Editing a minibinder against a phosphotyrosine phosphatase

The starting design is a 64-residue minibinder that lays two helices against its target, a low molecular weight phosphotyrosine protein phosphatase from Hydroidolina.

Target sequence: MVEKSVLFVCLGNICRSTMAEAVFRHIISTRSDLQCWKVDSCGTSYYNNGNDPDYRTLDTLRMHGINSYTHKARQISKLDFDRFKWIFVMDSSNYKTVKSLLPKSSNNNLFLLRFYDPDKEEVNPSIIDPYDNGRDCFELCYQQCLKSINNFLAKEFN

Starting binder: VTEREFWRAFLRLYDEAEERVAGLSPERGREVLRALRRQFLDRYFDGDIEDPAALTLDDFELPF

In silico complex, binder last:
């Protein structure tokens, strides 16, 4: 399992984890010192399997100049723990589900994504599911992913 | 105890740990800080933290 490998996990794999994956891919594509990353996203649920990201996720990404992201939703599997060193979940429910699947002998780094967010004034370390909460929540999700990913790369990979 | 209280406790502990690792190699410092994140999250979700404001770095097994 390579150290430069990251999996983003939310419930449905159409809003939050796809937002995070797209932001991560975009950041590393602009940095020559961050080459050779394995990047993916998945969900804790199979409900959306095979679906494209939510159109509001894609719209938010396009508003920030990210136009080429594609993905097909999939459920997390135990093989993911052999393939990805870094596993970022979006909320407490995601964390509990993924931790319950994690082999006890595993060396994966499982974290809430926002534990890398530098903003000390934030009230909630989770990324709220934007699905029922309108376009402003999608923009908030983007900003939370951006801050957290930039700080993660700075703290762990300079 | 709210998620905000846990988050604030984590950030305080992280700042303290960053100061203590400043004299270590970058690789060792990252190992310490990663260990803090992991152990804090485990204790948070296991419900092992009664008063997050009272936590100190000595409450964790950090590889300084």
């Amino acid at each position: 399992m390579v150290e430069k490998s990251v999996l983003f996990v939310c419930l449905g794999n159409i809003c939050r984890s796809t937002m995070a994956e797209a932001v991560f891919r975009h950041i590393i594509s602009t940095r020559s010192d961050l080459q050779c990353w394995k990047v993916d996203s998945c969900g804790t649920s199979y409900y959306n399997n095979g679906n494209d990201p939510d159109y509001r996720t894609l719209d938010t990404l396009r508003m920030h100049g990210i136009n080429s992201y594609t993905h097909k939703a999939r459920q997390i599997s135990k093989l993911d723990f052999d393939r990805f060193k870094w596993i970022f979940v979006m909320d407490s429910s995601n964390y509990k589900t993924v931790k319950s699947l994690l082999p006890k002998s595993s060396n994966n780094n499982l974290f809430l994504l926002r534990f890398y967010d530098p903003d000390k004034e934030e009230v909630n370390p989770s990324i709220i599911d934007p699905y029922d909460n309108g376009r402003d929540c999608f923009e908030l999700c983007y900003q939370q992913c951006l801050k957290s990913i930039n700080n993660f790369l700075a703290k762990e990979f300079n | 105890v709210t998620e905000r209280e846990f988050w604030r406790a984590f950030l305080r502990l992280y700042d303290e740990a960053e100061e203590r690792v400043a004299g270590l190699s970058p690789e060792r410092g990252r190992e310490v800080l990663r260990a803090l994140r992991r152990q804090f999250l485990d204790r948070y979700f296991d419900g092992d933290i009664e008063d997050p404001a009272a936590l100190t770095l000595d409450d964790f097994e950090l590889p300084f």

The binder's first helix runs along a target loop that includes Lys120, Val123 and Pro125. Its second helix covers the target's strand residues Trp86, Phe111 and Leu112 and reaches helical Tyr95 and Lys99. Both touch the target's Phe115.

All structures and outcomes here come from computer prediction, with no assay behind them. Each mutant is compared with the incumbent, the best design so far, and edits are always to the binder.

What happens with asparagine in place of Arg34 and tryptophan in place of Phe45, both in the second helix? The mutant is predicted to weaken binding. Arg34 lies against the target's Trp86 and Phe111 and forms a salt bridge with Glu156, while Phe45 rests on Ser92, Tyr95, Lys96 and Leu112. Neither replacement can be placed reliably, and their effects cannot be separated.

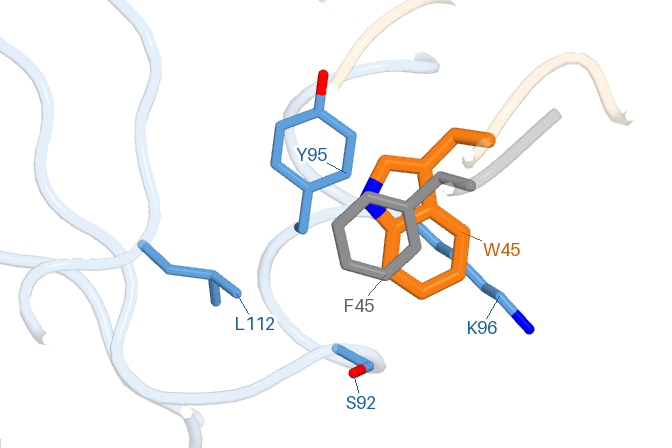
Tryptophan in place of Phe45 beside Tyr95, Lys96 and Leu112, with the old side chain gray, the new one orange and target residues blue. Dashes in these pictures mark polar contacts in a single prediction; some don't hold up in repeat predictions, and the text doesn't count them.

What about histidine in place of Arg34, alone? This is predicted to weaken binding. The modelled position of His34 is too uncertain to assign contacts. Histidine is shorter than arginine and mostly uncharged, so it is probably a poor partner for the target's Glu156.

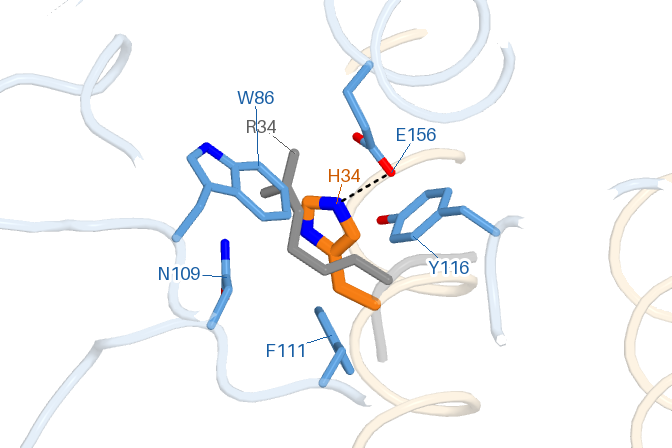
Histidine in place of Arg34, with the target's Trp86, Phe111 and Glu156.

How does arginine in place of Asp15, in the first helix, fare? Predicted binding stays about the same, and the edit is not kept. The salt bridge to the target's Lys120 disappears, and Arg15 finds no lasting partner. Since even reversing the charge is tolerated, that bridge seems to contribute little.

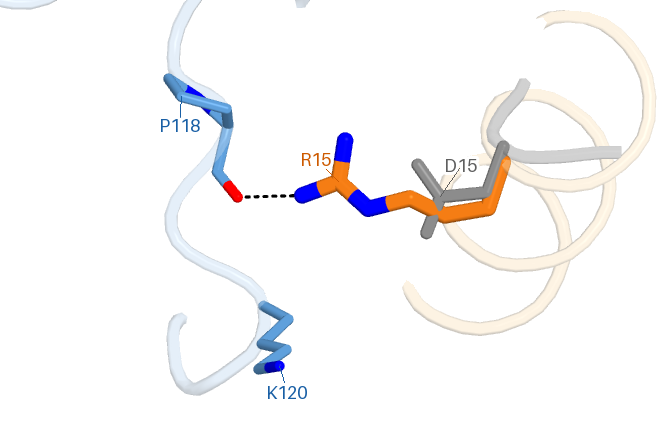
Arginine in place of Asp15, with the target's Pro118 and Lys120.

What follows from glutamate in place of Asp42, in the second helix? It is predicted to strengthen binding, and the mutant becomes the incumbent. Glu42 keeps the salt bridge to the target's Lys99 but gives up the hydrogen bond to Tyr95, while the binder's Arg37 gains packing against Phe115. The longer side chain may let the helix sit more comfortably.

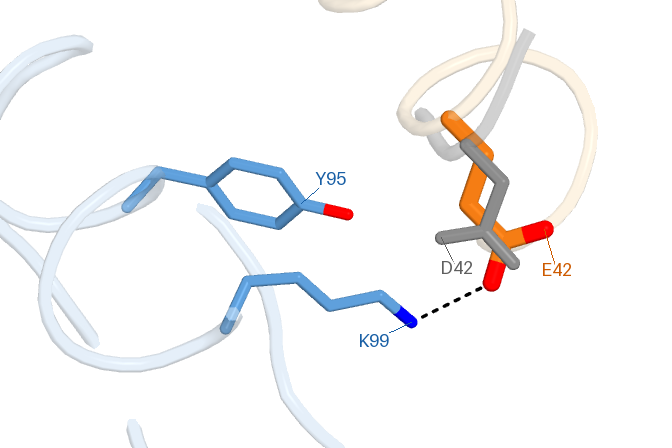
Glutamate in place of Asp42, with the target's Tyr95 and Lys99.

What do methionine in place of Phe6 and lysine in place of Arg37, one in each helix, do together? They are predicted to strengthen binding greatly, and both are carried forward. Phe6 has no consistent partner, whereas flexible Met6 reaches the target's Phe115 and Pro125. Lys37 still lies against Phe111, Phe115 and Tyr116, without arginine's hydrogen bond to the Phe115 backbone. The binder's Trp7 also gains contact with Pro118 and a hydrogen bond to the Glu122 backbone. A closer fit along the loop may explain the gain, but neither edit can be credited alone.

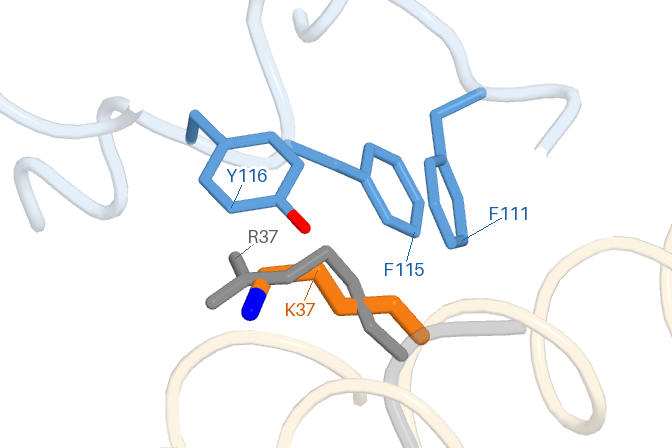
Lysine in place of Arg37, with the target's Phe111, Phe115 and Tyr116.

How does the first helix respond to tyrosine in place of Leu11? The edit is predicted to weaken binding sharply. Leu11 nestles against the target's Pro118, Asp119 and Lys120, whereas Tyr11 meets Val123 instead. The binder's Met6 also loses Phe115 and Pro125, and Glu3 loses its hydrogen bond to Ser92, suggesting that the bulky ring unseats the helix.

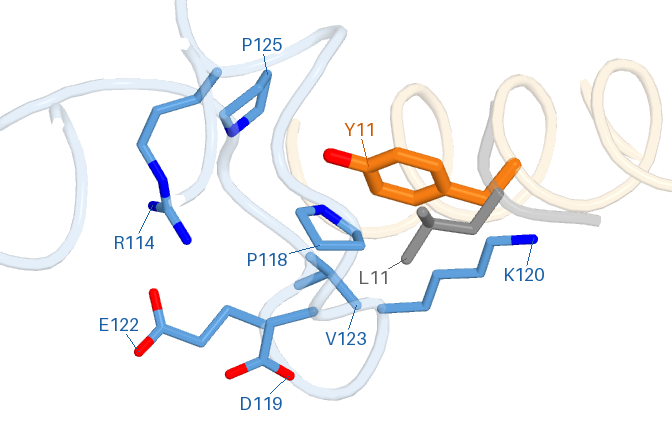
Tyrosine in place of Leu11, with target residues including Pro118, Asp119, Lys120 and Val123.

And leucine in place of Phe40, in the second helix? This is predicted to strengthen binding, giving a new incumbent. Phe40 rests on the target's Phe115, which Leu40 only grazes. The binder's Met6 also slips off Pro125, and Arg38 off Phe111. These losses do not explain the gain, though a smaller hydrophobic side chain might ease crowding around Phe115.

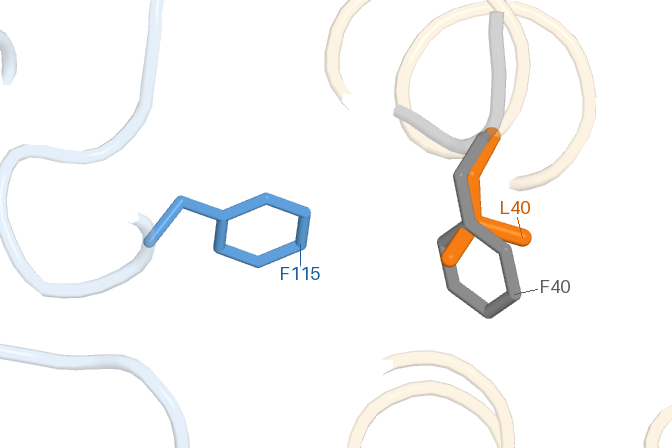
Leucine in place of Phe40, with the target's Phe115.

What comes of tyrosine in place of Trp7, in the first helix? Binding is predicted to weaken. Tyr7 retains the target's Phe115, Val123, Asn124 and Pro125, but misses Pro118 and moves its hydrogen bond from the backbone of Glu122 to that of Arg114. The binder's Leu11 and Tyr14 lose Pro118 too. Tryptophan's broader ring system probably fits this loop better.

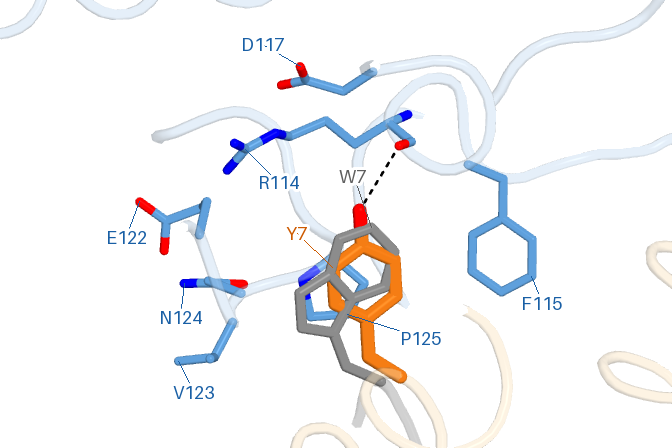
Tyrosine in place of Trp7, with target residues including Arg114, Phe115, Glu122 and Pro125.

What is the effect of leucine in place of Arg34? It is predicted to weaken binding greatly. Leu34 still covers the target's Trp86 and Phe111 but cannot pair with Glu156. The binder's Lys37 takes up a salt bridge to Glu156, while Trp7 and Leu11 lose Pro118. Hydrophobic contact at position 34 appears insufficient, even when a neighbor supplies the charge.

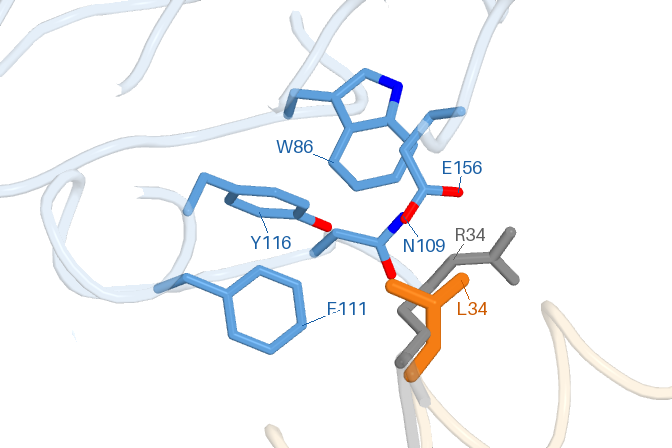
Leucine in place of Arg34, with the target's Trp86, Phe111 and Glu156.

How about alanine in place of Arg4, early in the first helix? Predicted binding hardly changes, and the incumbent stays. Either residue merely brushes the target's Val123, so the long, charged side chain seems to add little here.

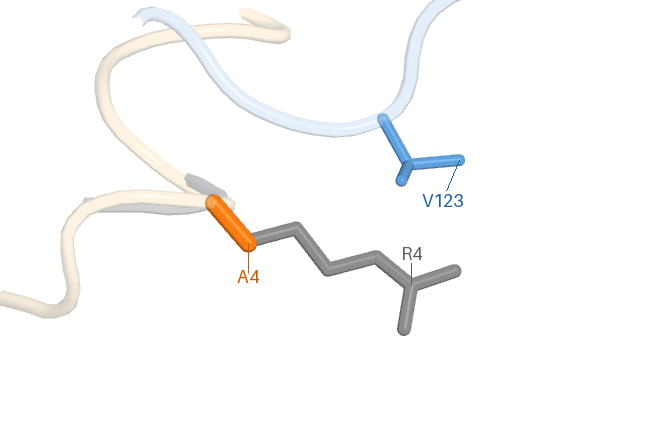
Alanine in place of Arg4, with the target's Val123.

What happens with glutamate in place of Leu40 and isoleucine in place of Leu41? The pair is predicted to weaken binding severely. Glu40 loses leucine's faint touch on the target's Phe115. Ile41 keeps Tyr95 and Phe111 but lets go of Leu112 and Phe115. A charge beside this hydrophobic patch could be costly, as could a side chain that branches close to the backbone, and the mutant does not distinguish them.

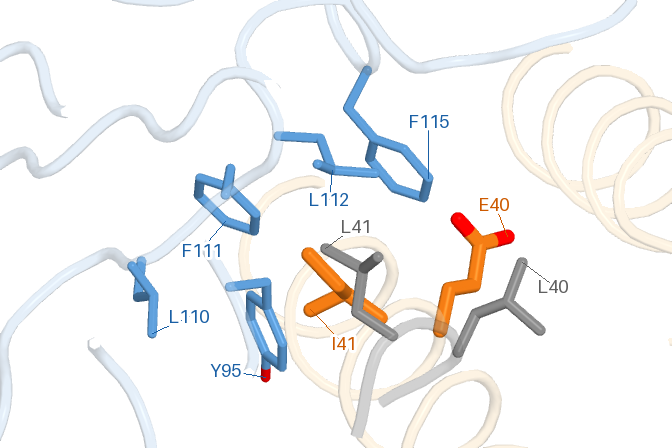
Isoleucine in place of Leu41 and glutamate in place of Leu40, with the target's Tyr95, Phe111, Leu112 and Phe115.

How does leucine in place of Lys37 compare? The edit is predicted to weaken binding by a wide margin. Leu37 touches the same target residues, Phe111, Phe115 and Tyr116, so the contacts do not account for the drop. Lysine and arginine both offer a slender chain with a positive tip, which may suit aromatic rings with acidic Glu156 nearby.

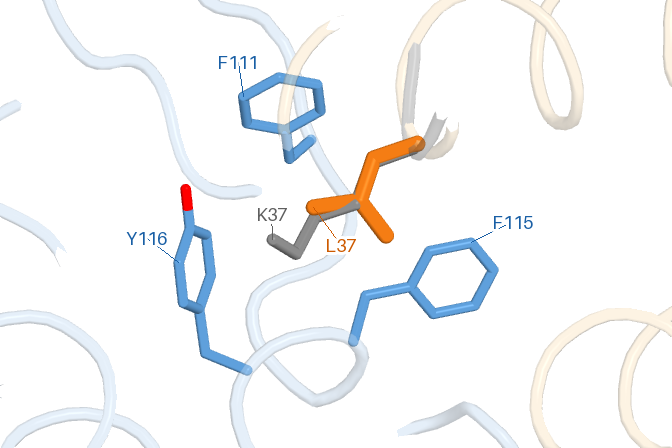
Leucine in place of Lys37, with the target's Phe111, Phe115 and Tyr116.

What results from tyrosine in place of Arg34 with methionine in place of Leu41? Together they are predicted to weaken binding greatly. Tyr34 lies on the target's Trp86 and Phe111 and hydrogen-bonds to Asn109, but leaves Glu156. Met41 keeps leucine's partners, while the binder's Glu42 loses its bridge to Lys99. The missing arginine is a plausible cause, although methionine's share is unknown.

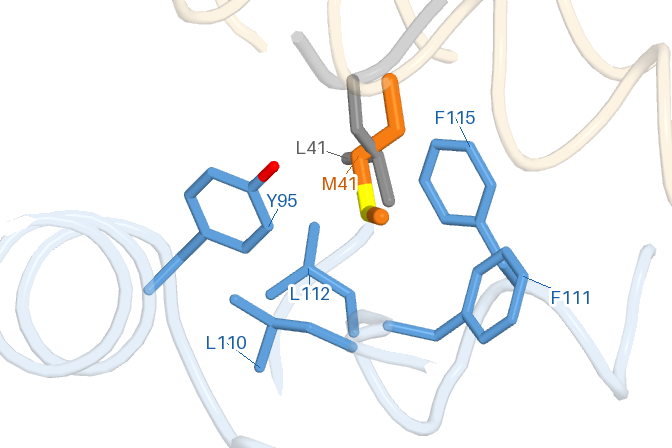
Methionine in place of Leu41, with the target's Tyr95, Phe111, Leu112 and Phe115.

What does tryptophan in place of Arg34 do? It is predicted to weaken binding substantially. Trp34 contacts the target's Trp86 and hydrogen-bonds to Glu156, but loses Phe111. A neutral hydrogen bond from a rigid ring seems a poor substitute for arginine's salt bridge and flexible reach.

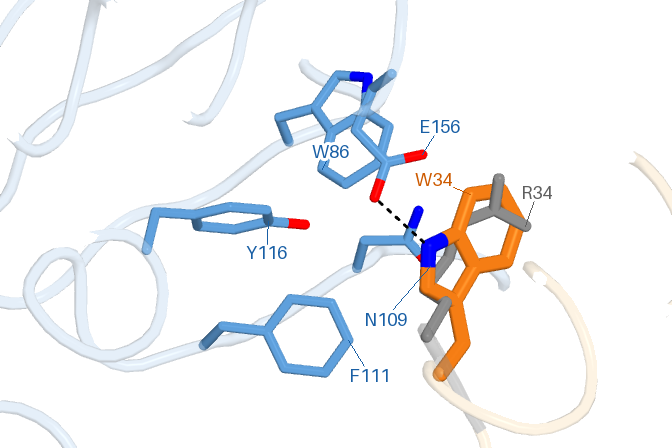
Tryptophan in place of Arg34, with the target's Trp86, Phe111 and Glu156.

And valine in place of Arg34? Binding is predicted to weaken sharply. Val34 touches the target's Trp86 and Phe111 but not Glu156. Small, large, polar and hydrophobic replacements have all fallen short here, which points to the salt bridge as the likely missing ingredient.

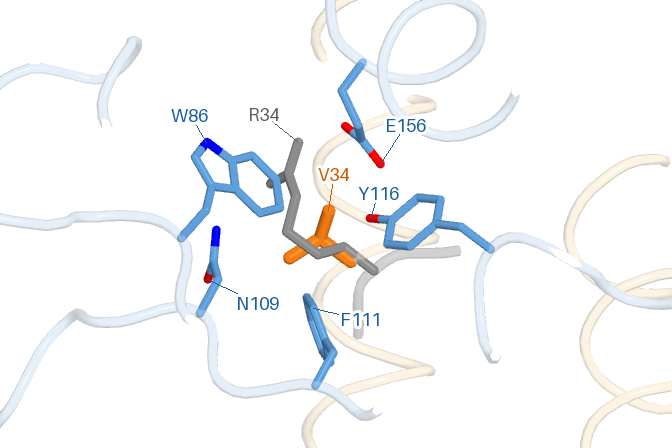
Valine in place of Arg34, with the target's Trp86, Phe111 and Glu156.

How do tyrosine in place of Trp7 and histidine in place of Glu42 fare together? The mutant is predicted to weaken binding greatly. Tyr7 again misses the target's Pro118 and bonds to the Arg114 backbone. His42 only skims Tyr95 and Lys99, and the binder's Asp46 pairs with Lys99 instead. Tyr7 alone costs less, so histidine probably adds to the penalty, perhaps through poor fit.

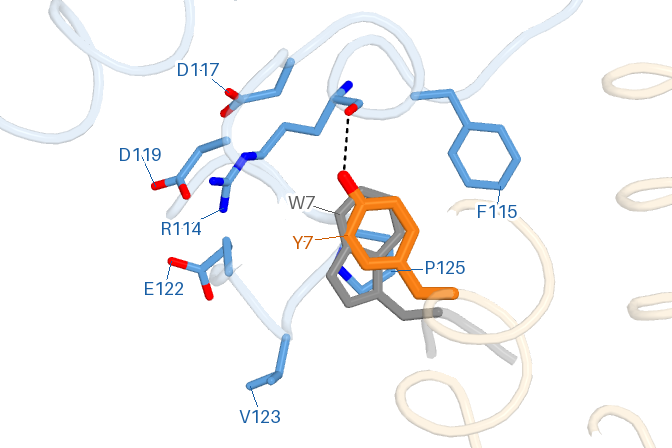
Tyrosine in place of Trp7, with target residues including Arg114, Phe115, Glu122 and Pro125.

What follows from methionine in place of Glu3, near the start of the first helix? This is predicted to weaken binding severely. Met3 touches the target's Ser92 and Pro125, but glutamate's hydrogen bond to Ser92 is gone. The binder's Trp7 also loses Pro118 and Asn124, suggesting that the polar contact helps position the helix.

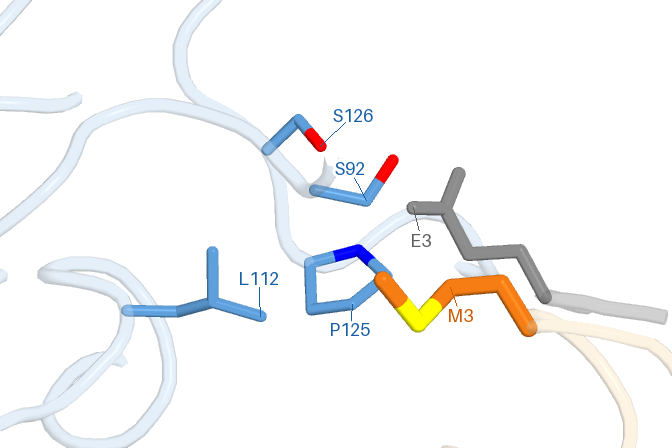
Methionine in place of Glu3, with the target's Ser92 and Pro125.

What about phenylalanine in place of Arg38 with tyrosine in place of Leu41? The combination is predicted to weaken binding greatly. Phe38 trades a hydrogen bond to the target's Asn109 for packing on Phe111. Tyr41 keeps Tyr95, Leu112 and Phe115 but loses Phe111. The lost bond, the added bulk or both could be responsible.

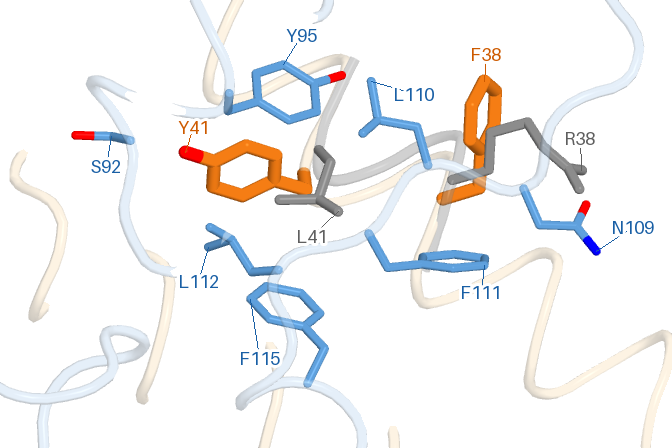
Tyrosine in place of Leu41 and phenylalanine in place of Arg38, with target residues including Tyr95, Asn109, Phe111 and Phe115.

What is the effect of leucine in place of Glu42? Predicted binding is essentially unchanged, so the incumbent stays. Leu42 leans against the target's Lys99 without a salt bridge, and the binder's Arg38 regains Phe111. Packing can apparently stand in for charge here, so the lost bridge alone is unlikely to explain the histidine result.

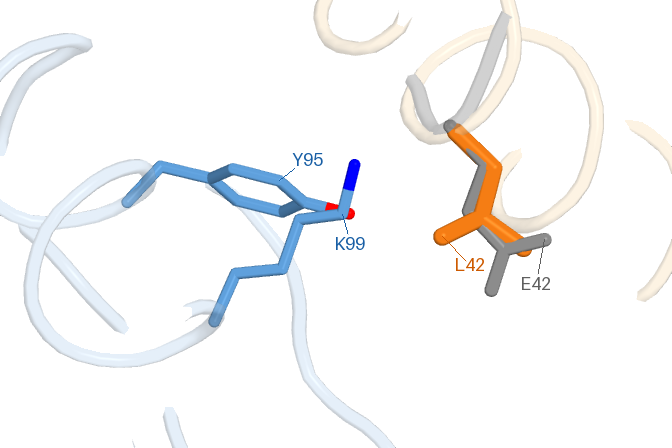
Leucine in place of Glu42, with the target's Tyr95 and Lys99.

The best design overall carries Met6, Lys37, Leu40 and Glu42. Its interface is modelled with confidence, and it is predicted to bind far more strongly than the starting design.

Final binder: VTEREMWRAFLRLYDEAEERVAGLSPERGREVLRALKRQLLERYFDGDIEDPAALTLDDFELPF

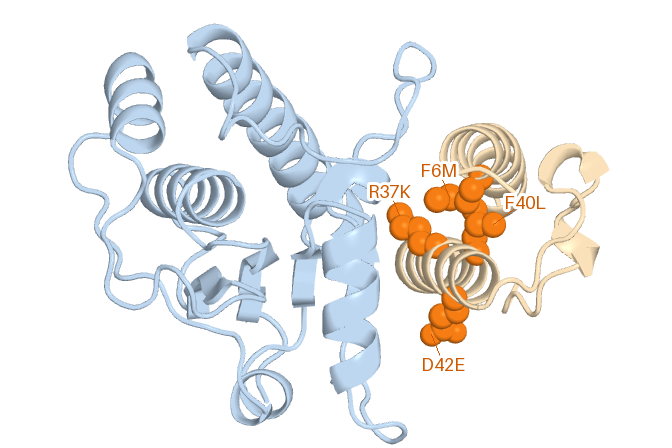
The final complex, with the target pale blue, the binder pale orange and side chains that differ from the start as orange spheres.

For this target, the predictions favor hydrophobic cover around Phe111 and Phe115, flanked by specific polar contacts. In the binder's second helix, they favor arginine at 34, spanning the target's Trp86 and Phe111 to reach Glu156, and a long, positive side chain at 37. Leucine is preferred to phenylalanine at 40, and glutamate or leucine suits 42, beside the target's Lys99. Arg38, Leu41 and Phe45 appear worth keeping, although they are changed only alongside other edits.

In the first helix, the predictions favor Glu3 for its hydrogen bond to the target's Ser92, with Trp7 and Leu11 fitted against the loop around Pro118. Met6 adds contact with Phe115, though its benefit is seen only together with Lys37. Positions 4 and 15 look tolerant. The changes they argue against are removing the charge at 3, 34 or 37, shrinking the ring system at 7, and placing a bulky aromatic at 11.